The binder, a nanobody, covered a patch of strands and loops on a DUF6294 domain-containing protein from Nocardia. The patch mixed hydrophobic and aromatic side chains with charged residues and exposed loop backbone. All structures and outcomes here were computed, and no affinity was measured.

Target sequence: MAVSLLRILSRSAAAAALLASAVAGAGAVAHADVPDKVFTWNHDIHSGDCTMFAGATWHVRYDGVAWFDGVVTSGDDNDAWLMHAQLIGANGKYLGNLIAQQPGVDDIGRFVKNLPDSSRREPWHADATYFLGDRGASGVSVVFEQLEGINLQSHC

Starting nanobody: EVQLLESGGGLVQPGGSLRLSCAASGRTFSELPMAWFRQAPGKERELVSEITFNGLTGYADSVKGRFTISRDNSKNTLYLQMNSLKPEDTAVYYCNALDVPRGEPTRYWGQGTLVTVSS

This is the structural model for those sequences.
């Protein structure tokens, strides 16, 4: 079925304080204080009769870890929310996809929440990873360094 | 808990090849993202290559086209085929597994295996 994909970008307004420093000649760079980057959609997202409620959030850590928390519902029983999440840098630069930790799926970028009962609002937690790539100038992943937004590609 | 043991390091001439292996034991290897990192003398540990549980791969720019990461889930083993080796590849190579239960990540590291590329 050809289904319209909703493409909804959230940008962290985070002045994520850059706590990781490269210190020339000082030895190891400490990464323990690098704050997460958090991306929240402050409005409901609709796909037909399905809703992802305001407050859906992706959390991204500097070390290749991410997770989603949100609340969803459907208009019909036995439906599902599908989501891909792209990491986006300055000027819309594509940095890579978030990768679902679900064995046995063909599309490892696809997050799925099954919704058997349309009368229920279902919490959706999903664990993810992302490829680190090269080390950036600050000593953490260049992907994390350049990350400014997440483009959700989601539908029900 | 995951335990990782690297092997296959050694001394090789520039242009040569080596194959590193990482034997994993403990929890479910086939479900974990895996990676190779390296640390040259006086430098910070850096990513070399990474692989998802189902075989999608990524590489640092400095090794693209020369190194190939692979995994054999039936043998719980991660590999790094290193071709066209350069003196700049000299480092201790570490196997890594990432376990991400509910946002509480644990990275498991091997002890490392030394690769020396010398003319």
């Amino acid at each position: 079925m050809a289904v319209s994909l909703l493409r909804i970008l959230s940008r962290s307004a985070a002045a994520a304080a850059l706590l990781a420093s490269a210190v020339a000649g000082a030895g190891a760079v400490a990464h323990a204080d690098v704050p997460d980057k958090v991306f929240t959609w402050n409005h409901d997202i609709h796909s037909g009769d399905c809703t992802m409620f305001a407050g859906a959030t992706w959390h991204v850590r500097y070390d290749g870890v991410a997770w989603f928390d949100g609340v969803v519902t459907s208009g019909d029983d036995n439906d599902a929310w599908l989501m891909h999440a792209q990491l986006i840098g300055a000027n819309g630069k594509y940095l890579g996809n978030l990768i679902a930790q679900q064995p046995g799926v063909d599309d490892i970028g696809r997050f799925v929440k099954n919704l058997p009962d349309s009368s229920r609002r279902e919490p959706w937690h999903a664990d993810a990873t992302y490829f680190l790539g090269d080390r950036g100038a600050s000593g953490v992943s260049v992907v994390f360094e350049q990350l400014e937004g997440i483009n959700l590609q989601s539908h029900c | 808990e995951v335990q990782l043991l690297e092997s296959g390091g050694g001394l090789v001439q520039p242009g040569g090849s080596l194959r590193l292996s990482c034997a994993a034991s403990g929890r479910t290897f086939s479900e974990l993202p895996m990676a190779w990192f390296r640390q040259a003398p006086g430098k910070e540990r850096e990513l070399v290559s990474e692989i998802t549980f189902n075989g999608l791969t990524g590489y640092a720019d400095s090794v693209k086209g020369r190194f190939t990461i692979s995994r054999d889930n039936s043998k719980n083993t991660l590999y790094l085929q290193m071709n066209s080796l350069k003196p700049e590849d000299t480092a201790v190579y570490y196997c890594n597994a990432l376990d991400v239960p509910r946002g509480e990540p644990t990275r498991y590291w091997g002890q490392g295996t030394l690769v020396t590329v010398s003319s």

Residues are numbered sequentially along each chain, without an antibody numbering scheme. At the start, the binder's CDR2 loop lay against the target's Gln102, Pro103, Ile108 and Phe131, while CDR3 reached the target's Arg61, Asp63, Val65 and His125. CDR1 touched the target's Pro103, and the framework met its loop from Leu132 to Arg135.

## Mutant 1: position 52

Isoleucine in place of Thr52, in the binder's CDR2, was predicted to destabilize the complex greatly. Threonine had rested against the target's Ile108 and Phe131, but the mutant could not be placed reliably. A hydrophobic side chain should suit such neighbours, so isoleucine may simply have been too large.

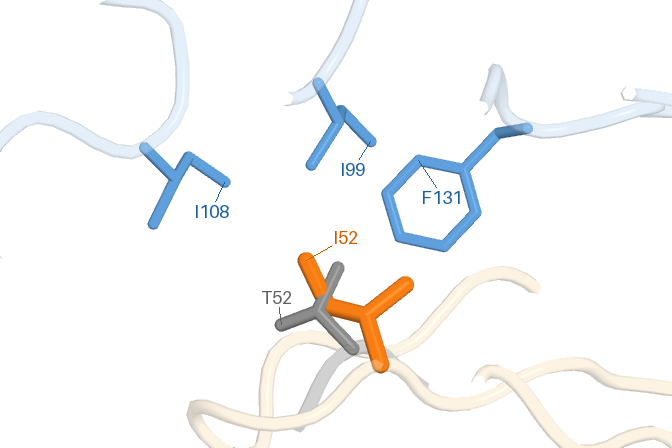
Isoleucine in place of Thr52 near the target's Ile99, Ile108 and Phe131, with the old side chain gray, the new one orange and target residues blue. Here and below, any dashes link polar atoms that lie close in one sampled model; the text follows the consensus of the predictions, so the two can differ.

## Mutant 2: positions 33 and 98

Arginine in place of Pro33 in CDR1, together with isoleucine in place of Leu98 in CDR3, brought a large predicted destabilization. Proline had only grazed the target's Gln101 and Thr129, and leucine had leaned on its Val65. The mutant's position was uncertain, and neither replacement could be blamed individually.

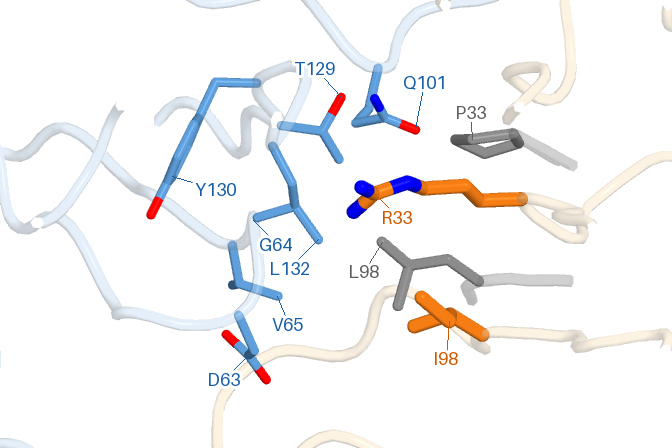
Arginine in place of Pro33 and isoleucine in place of Leu98, with the target's Val65, Gln101 and Thr129.

## Mutant 3: positions 53 and 57

Tryptophan in place of Phe53 and alanine in place of Thr57, both in CDR2, were predicted to stabilize the complex. Tryptophan kept phenylalanine's contacts with the target's Gln102 and Pro103 and also reached Ile108. Position 57 brushed the target's Phe131 before and after. The larger ring plausibly buried more surface, although its effect was not isolated. Both replacements were carried forward.

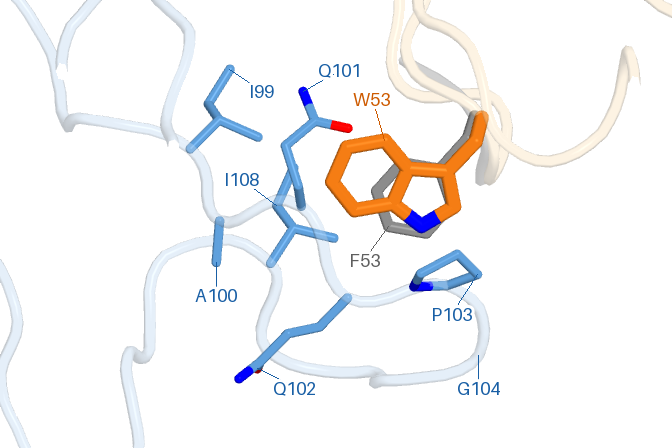
Tryptophan in place of Phe53, beside the target's Gln102, Pro103 and Ile108.

## Mutant 4: position 58

With proline in place of Gly58 in CDR2, the complex was predicted to be far less stable than with the best design so far. Glycine had lain just within reach of the target's Phe131, and the mutant had no dependable placement. Proline restricts the backbone and adds bulk, either of which could have disturbed this segment.

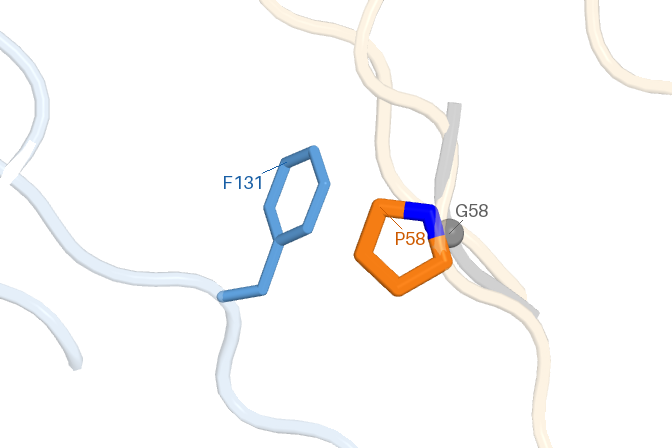
Proline in place of Gly58 near the target's Phe131, overlaid on the earlier design's pose.

## Mutant 5: position 54

Glutamate in place of Asn54 in CDR2 was predicted to destabilize the complex severely. Asparagine had made glancing contact with the target's Ile108, whereas the mutant yielded no trustworthy arrangement. A negative charge may have been unwelcome beside this hydrophobic residue, in a target loop that also carried Asp106.

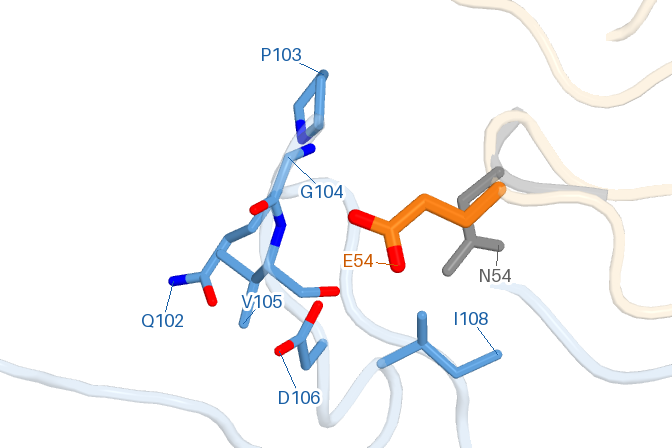
Glutamate in place of Asn54 near the target's Asp106 and Ile108, overlaid on the earlier design's pose.

## Mutant 6: position 102

For threonine in place of Arg102 in CDR3, the prediction was a sharp destabilization. Arginine had lain along the target's His125, and without it the binder's position became uncertain. A short side chain probably could not span the same distance.

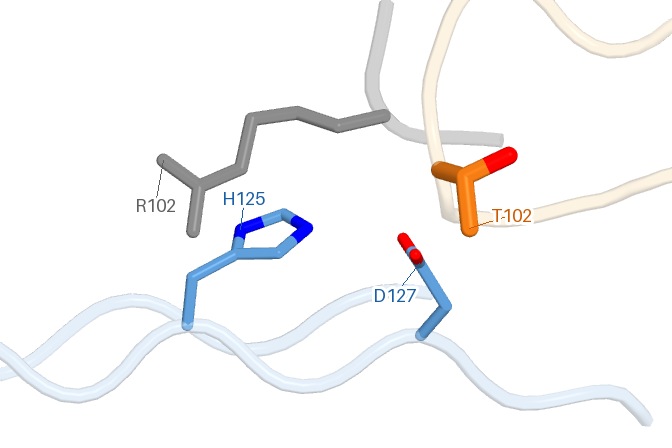
Threonine in place of Arg102 near the target's His125 and Asp127, overlaid on the earlier design's pose.

## Mutant 7: positions 50 and 102

Tyrosine in place of Glu50 in CDR2, combined with serine in place of Arg102, was predicted to destabilize the complex greatly. Glutamate had touched the target's Phe131 and Leu132 and hydrogen-bonded to the backbone of Leu132 and Gly133. No reliable structure emerged. Losing those bonds could have been costly, but shortening Arg102 had already done comparable harm, so tyrosine's share remained unknown.

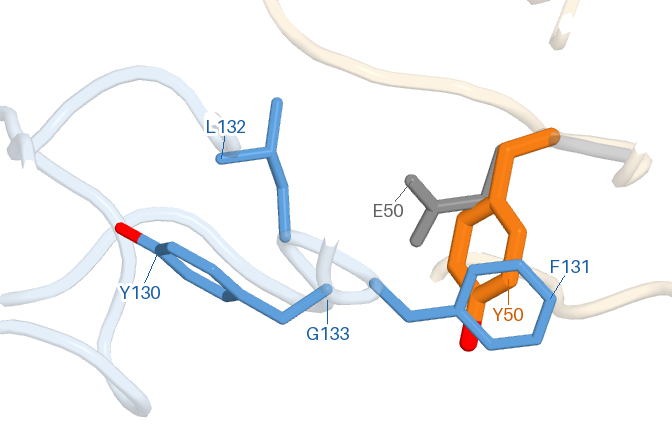
Tyrosine in place of Glu50 near the target's Phe131, Leu132 and Gly133, overlaid on the earlier design's pose.

## Mutant 8: position 52

Valine in place of Thr52 was predicted to stabilize the complex. Like threonine in the best design so far, it sat against the target's Ile99 and Phe131, while the binder's Asn54 settled onto the target's Ile108. Valine exchanges threonine's hydroxyl for a methyl at nearly the same size. Given the isoleucine result, this site appeared to favor a hydrophobic group with no extra bulk. Valine was kept.

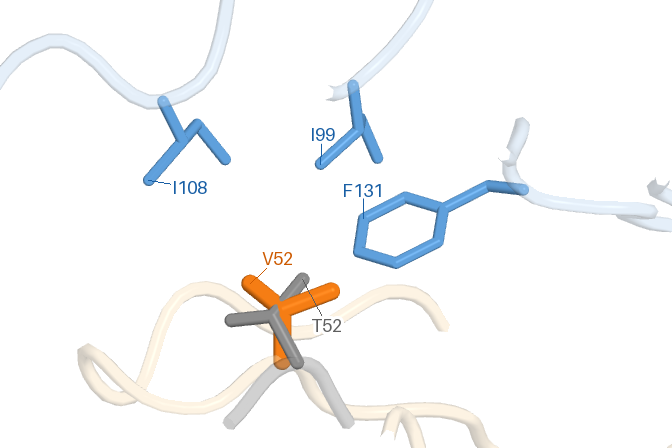
Valine in place of Thr52, among the target's Ile99, Ile108 and Phe131.

## Mutant 9: position 54

A large predicted destabilization followed from aspartate in place of Asn54. Asparagine had rested on the target's Ile108, but the binder now adopted a different pose, with aspartate only skimming the target's Ile108, Gly109 and Arg110. Aspartate is about the size of asparagine, so negative charge was the likeliest problem shared with glutamate.

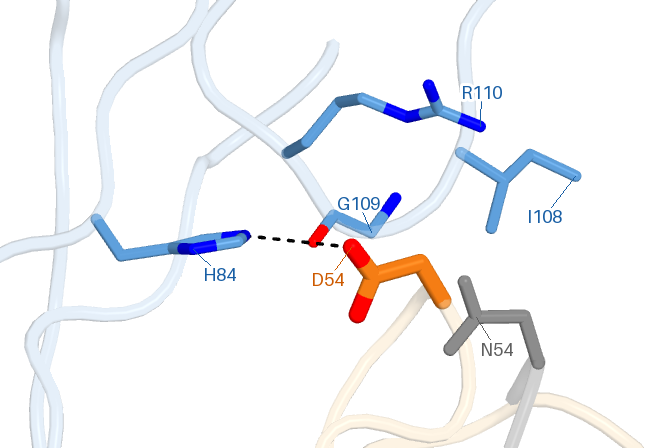
Aspartate in place of Asn54 near the target's Ile108, Gly109 and Arg110, with the old binder overlaid on the new pose.

## Mutant 10: position 58

Serine in place of Gly58 was predicted to destabilize the complex. It made fuller contact with the target's Phe131 than glycine had, yet this brought no benefit. Together with proline, it suggested that the position needed glycine's small size or backbone freedom.

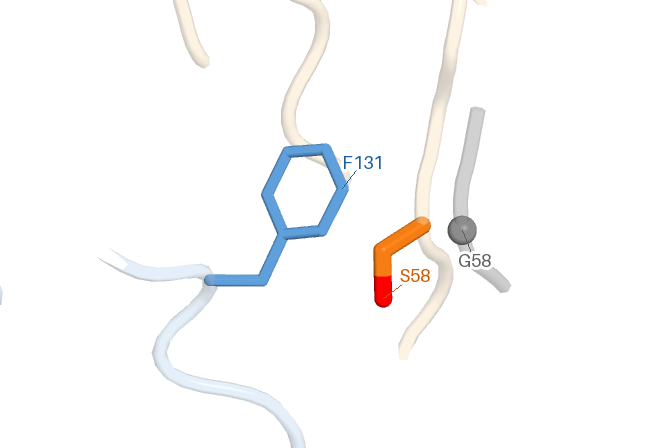
Serine in place of Gly58, beside the target's Phe131.

## Mutant 11: position 33

With lysine in place of Pro33, the prediction was a more stable complex. Where proline had hardly reached the target, lysine lay against its Thr129 and hydrogen-bonded to that residue and the backbone of Tyr130. The binder's Glu31 gained a backbone hydrogen bond to the target's Gln101. The binder's Trp53 shifted from the target's Pro103 and Ile108 to Thr129, and its Leu47 lost contact with the target's Leu132.

The new polar bonds apparently outweighed those losses, and lysine was retained. Arginine had been tried here only alongside another replacement, so the two could not be compared directly.

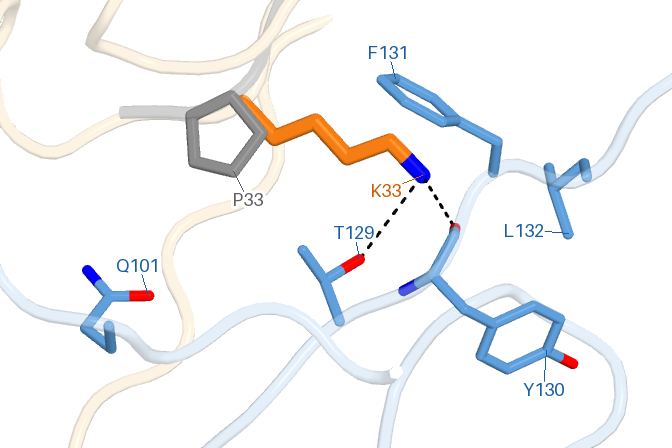
Lysine in place of Pro33, beside the target's Thr129 and Tyr130.

## Mutant 12: position 101

Arginine in place of Pro101 in CDR3 was predicted to stabilize the complex. Proline had grazed the target's Asp127, and arginine only grazed Asp127 and Gln101. The gains lay next door: the binder's Val100 met the target's Gln101 and Ala128, and its Arg102 hydrogen-bonded to the target's His125. Removing proline may have let the loop settle more closely. This mutant became the best design so far.

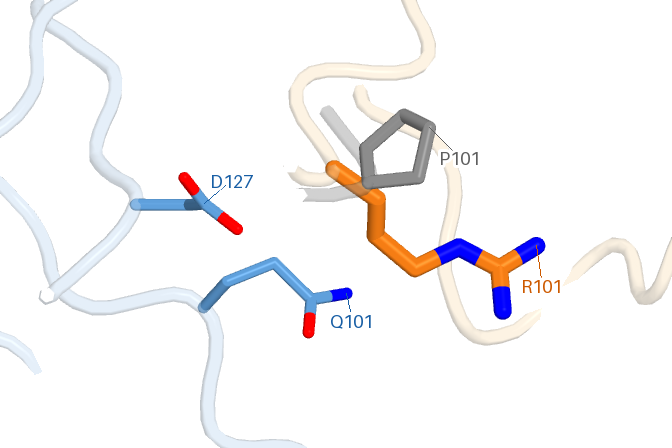
Arginine in place of Pro101, near the target's Gln101 and Asp127.

## Mutant 13: position 107

Phenylalanine in place of Arg107 in CDR3 left predicted stability about the same. Arginine's hydrogen bond to the backbone of the target's Asp63 gave way to ring contacts with Asp63 and Val65, while the binder's Arg102 lost its hold on the target's His125. Gains and losses seemingly cancelled, and arginine stayed.

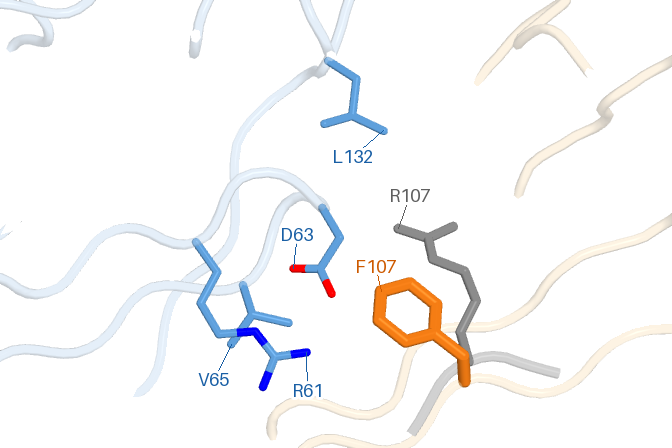
Phenylalanine in place of Arg107, beside the target's Asp63 and Val65.

## Mutant 14: position 57

The complex was predicted to be destabilized by leucine in place of Ala57. Both residues had only marginal contact with the target's Phe131, so the contacts did not explain the result. Alanine remained.

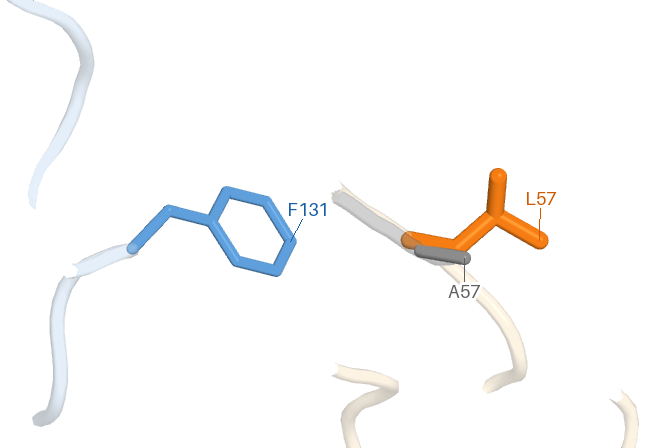
Leucine in place of Ala57, near the target's Phe131.

## Mutant 15: position 99

Phenylalanine in place of Asp99 in CDR3 was predicted neither to stabilize nor to destabilize the complex appreciably. Aspartate had no steady partner, whereas the ring reached the target's Gln101. The binder's Val100 moved from the target's Gln101 and Ala128 to Val65, its Gly103 backbone hydrogen-bonded to the target's Asp127, and its Pro105 met the target's Arg61. The loop seemed to trade contacts evenly, and the replacement was not kept.

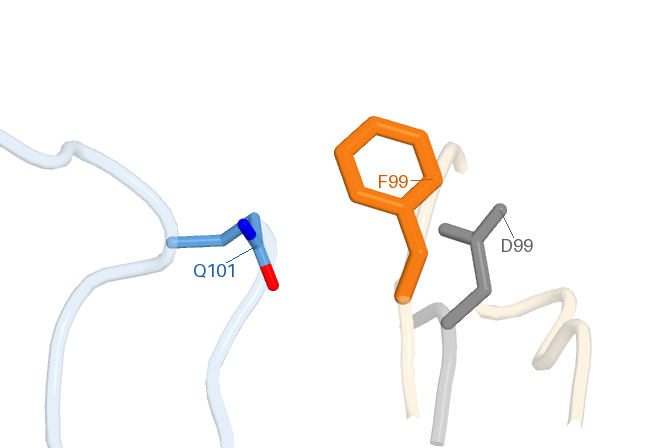
Phenylalanine in place of Asp99, beside the target's Gln101.

## Mutant 16: positions 99 and 105

Pairing phenylalanine in place of Asp99 with glycine in place of Pro105 in CDR3 made little predicted difference. The ring again displaced the binder's Val100 from the target's Gln101 toward Val65. Glycine largely gave up proline's contact with the target's Val65, the binder's Leu98 also left that residue, and its Trp53 lost the target's Ala100. Proline thus appeared dispensable, at least alongside phenylalanine. Neither replacement was adopted.

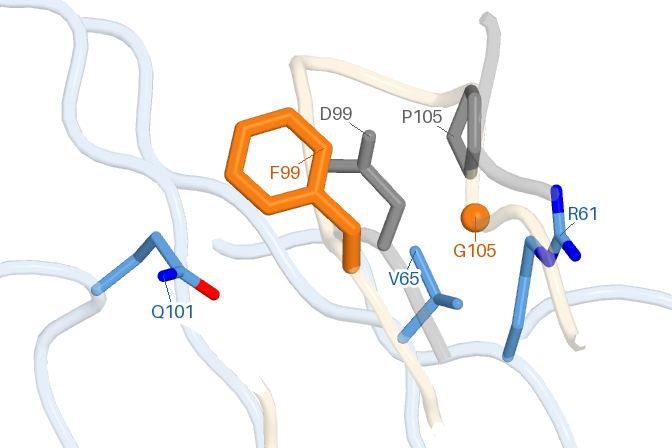
Phenylalanine in place of Asp99 and glycine in place of Pro105, with the target's Arg61, Val65 and Gln101.

## Mutant 17: position 107

With lysine in place of Arg107, predicted stability was essentially unchanged. Lysine lay against the target's Asp63 and formed a salt bridge with it, replacing arginine's hydrogen bond to the backbone. Like phenylalanine, it suggested a position that tolerated several ways of meeting the target. Arginine was retained.

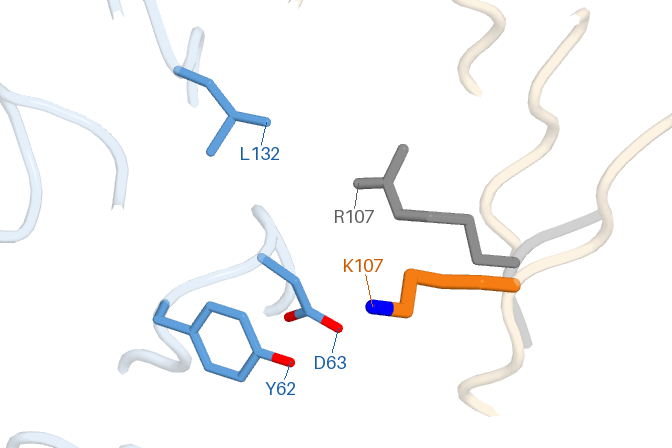
Lysine in place of Arg107, beside the target's Asp63.

## What the predictions favored

The best design overall was mutant 12, carrying Lys33, Val52, Trp53, Ala57 and Arg101. It was predicted to form a far more stable complex than the starting nanobody, with a confidently modelled interface.

Final nanobody: EVQLLESGGGLVQPGGSLRLSCAASGRTFSELKMAWFRQAPGKERELVSEIVWNGLAGYADSVKGRFTISRDNSKNTLYLQMNSLKPEDTAVYYCNALDVRRGEPTRYWGQGTLVTVSS

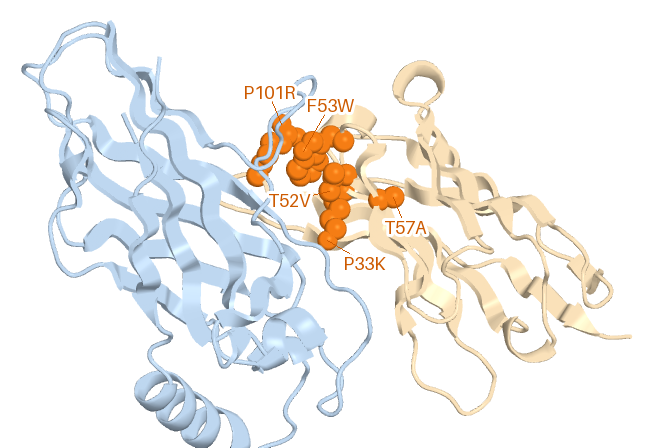
The final complex, with the target pale blue, the binder pale orange and side chains differing from the start as orange spheres.

The predictions favored a snug hydrophobic cover for the target's Ile99, Ile108 and Phe131, supplied by the binder's Val52 and Leu56, with neutral Asn54 alongside. The large ring of the binder's Trp53, never tested alone, ended up against the target's Ile99 to Gln101 and Thr129, hydrogen-bonding to the backbone of Ala100.

Around this core, they favored polar side chains long enough to reach a partner: the binder's Lys33 for the target's Thr129 and Tyr130, and its Arg102 for the target's His125. The binder's Glu50 bonded to the backbone of the target's Leu132 and Gly133, and its Glu44 formed a salt bridge with the target's Arg135. Within the binder's CDR3, arginine was preferred to proline at 101, while positions 99, 105 and 107 appeared tolerant.

The predictions argued against extra bulk at binder positions 52 and 57, replacing Gly58, a negative charge at 54 and a short side chain at 102.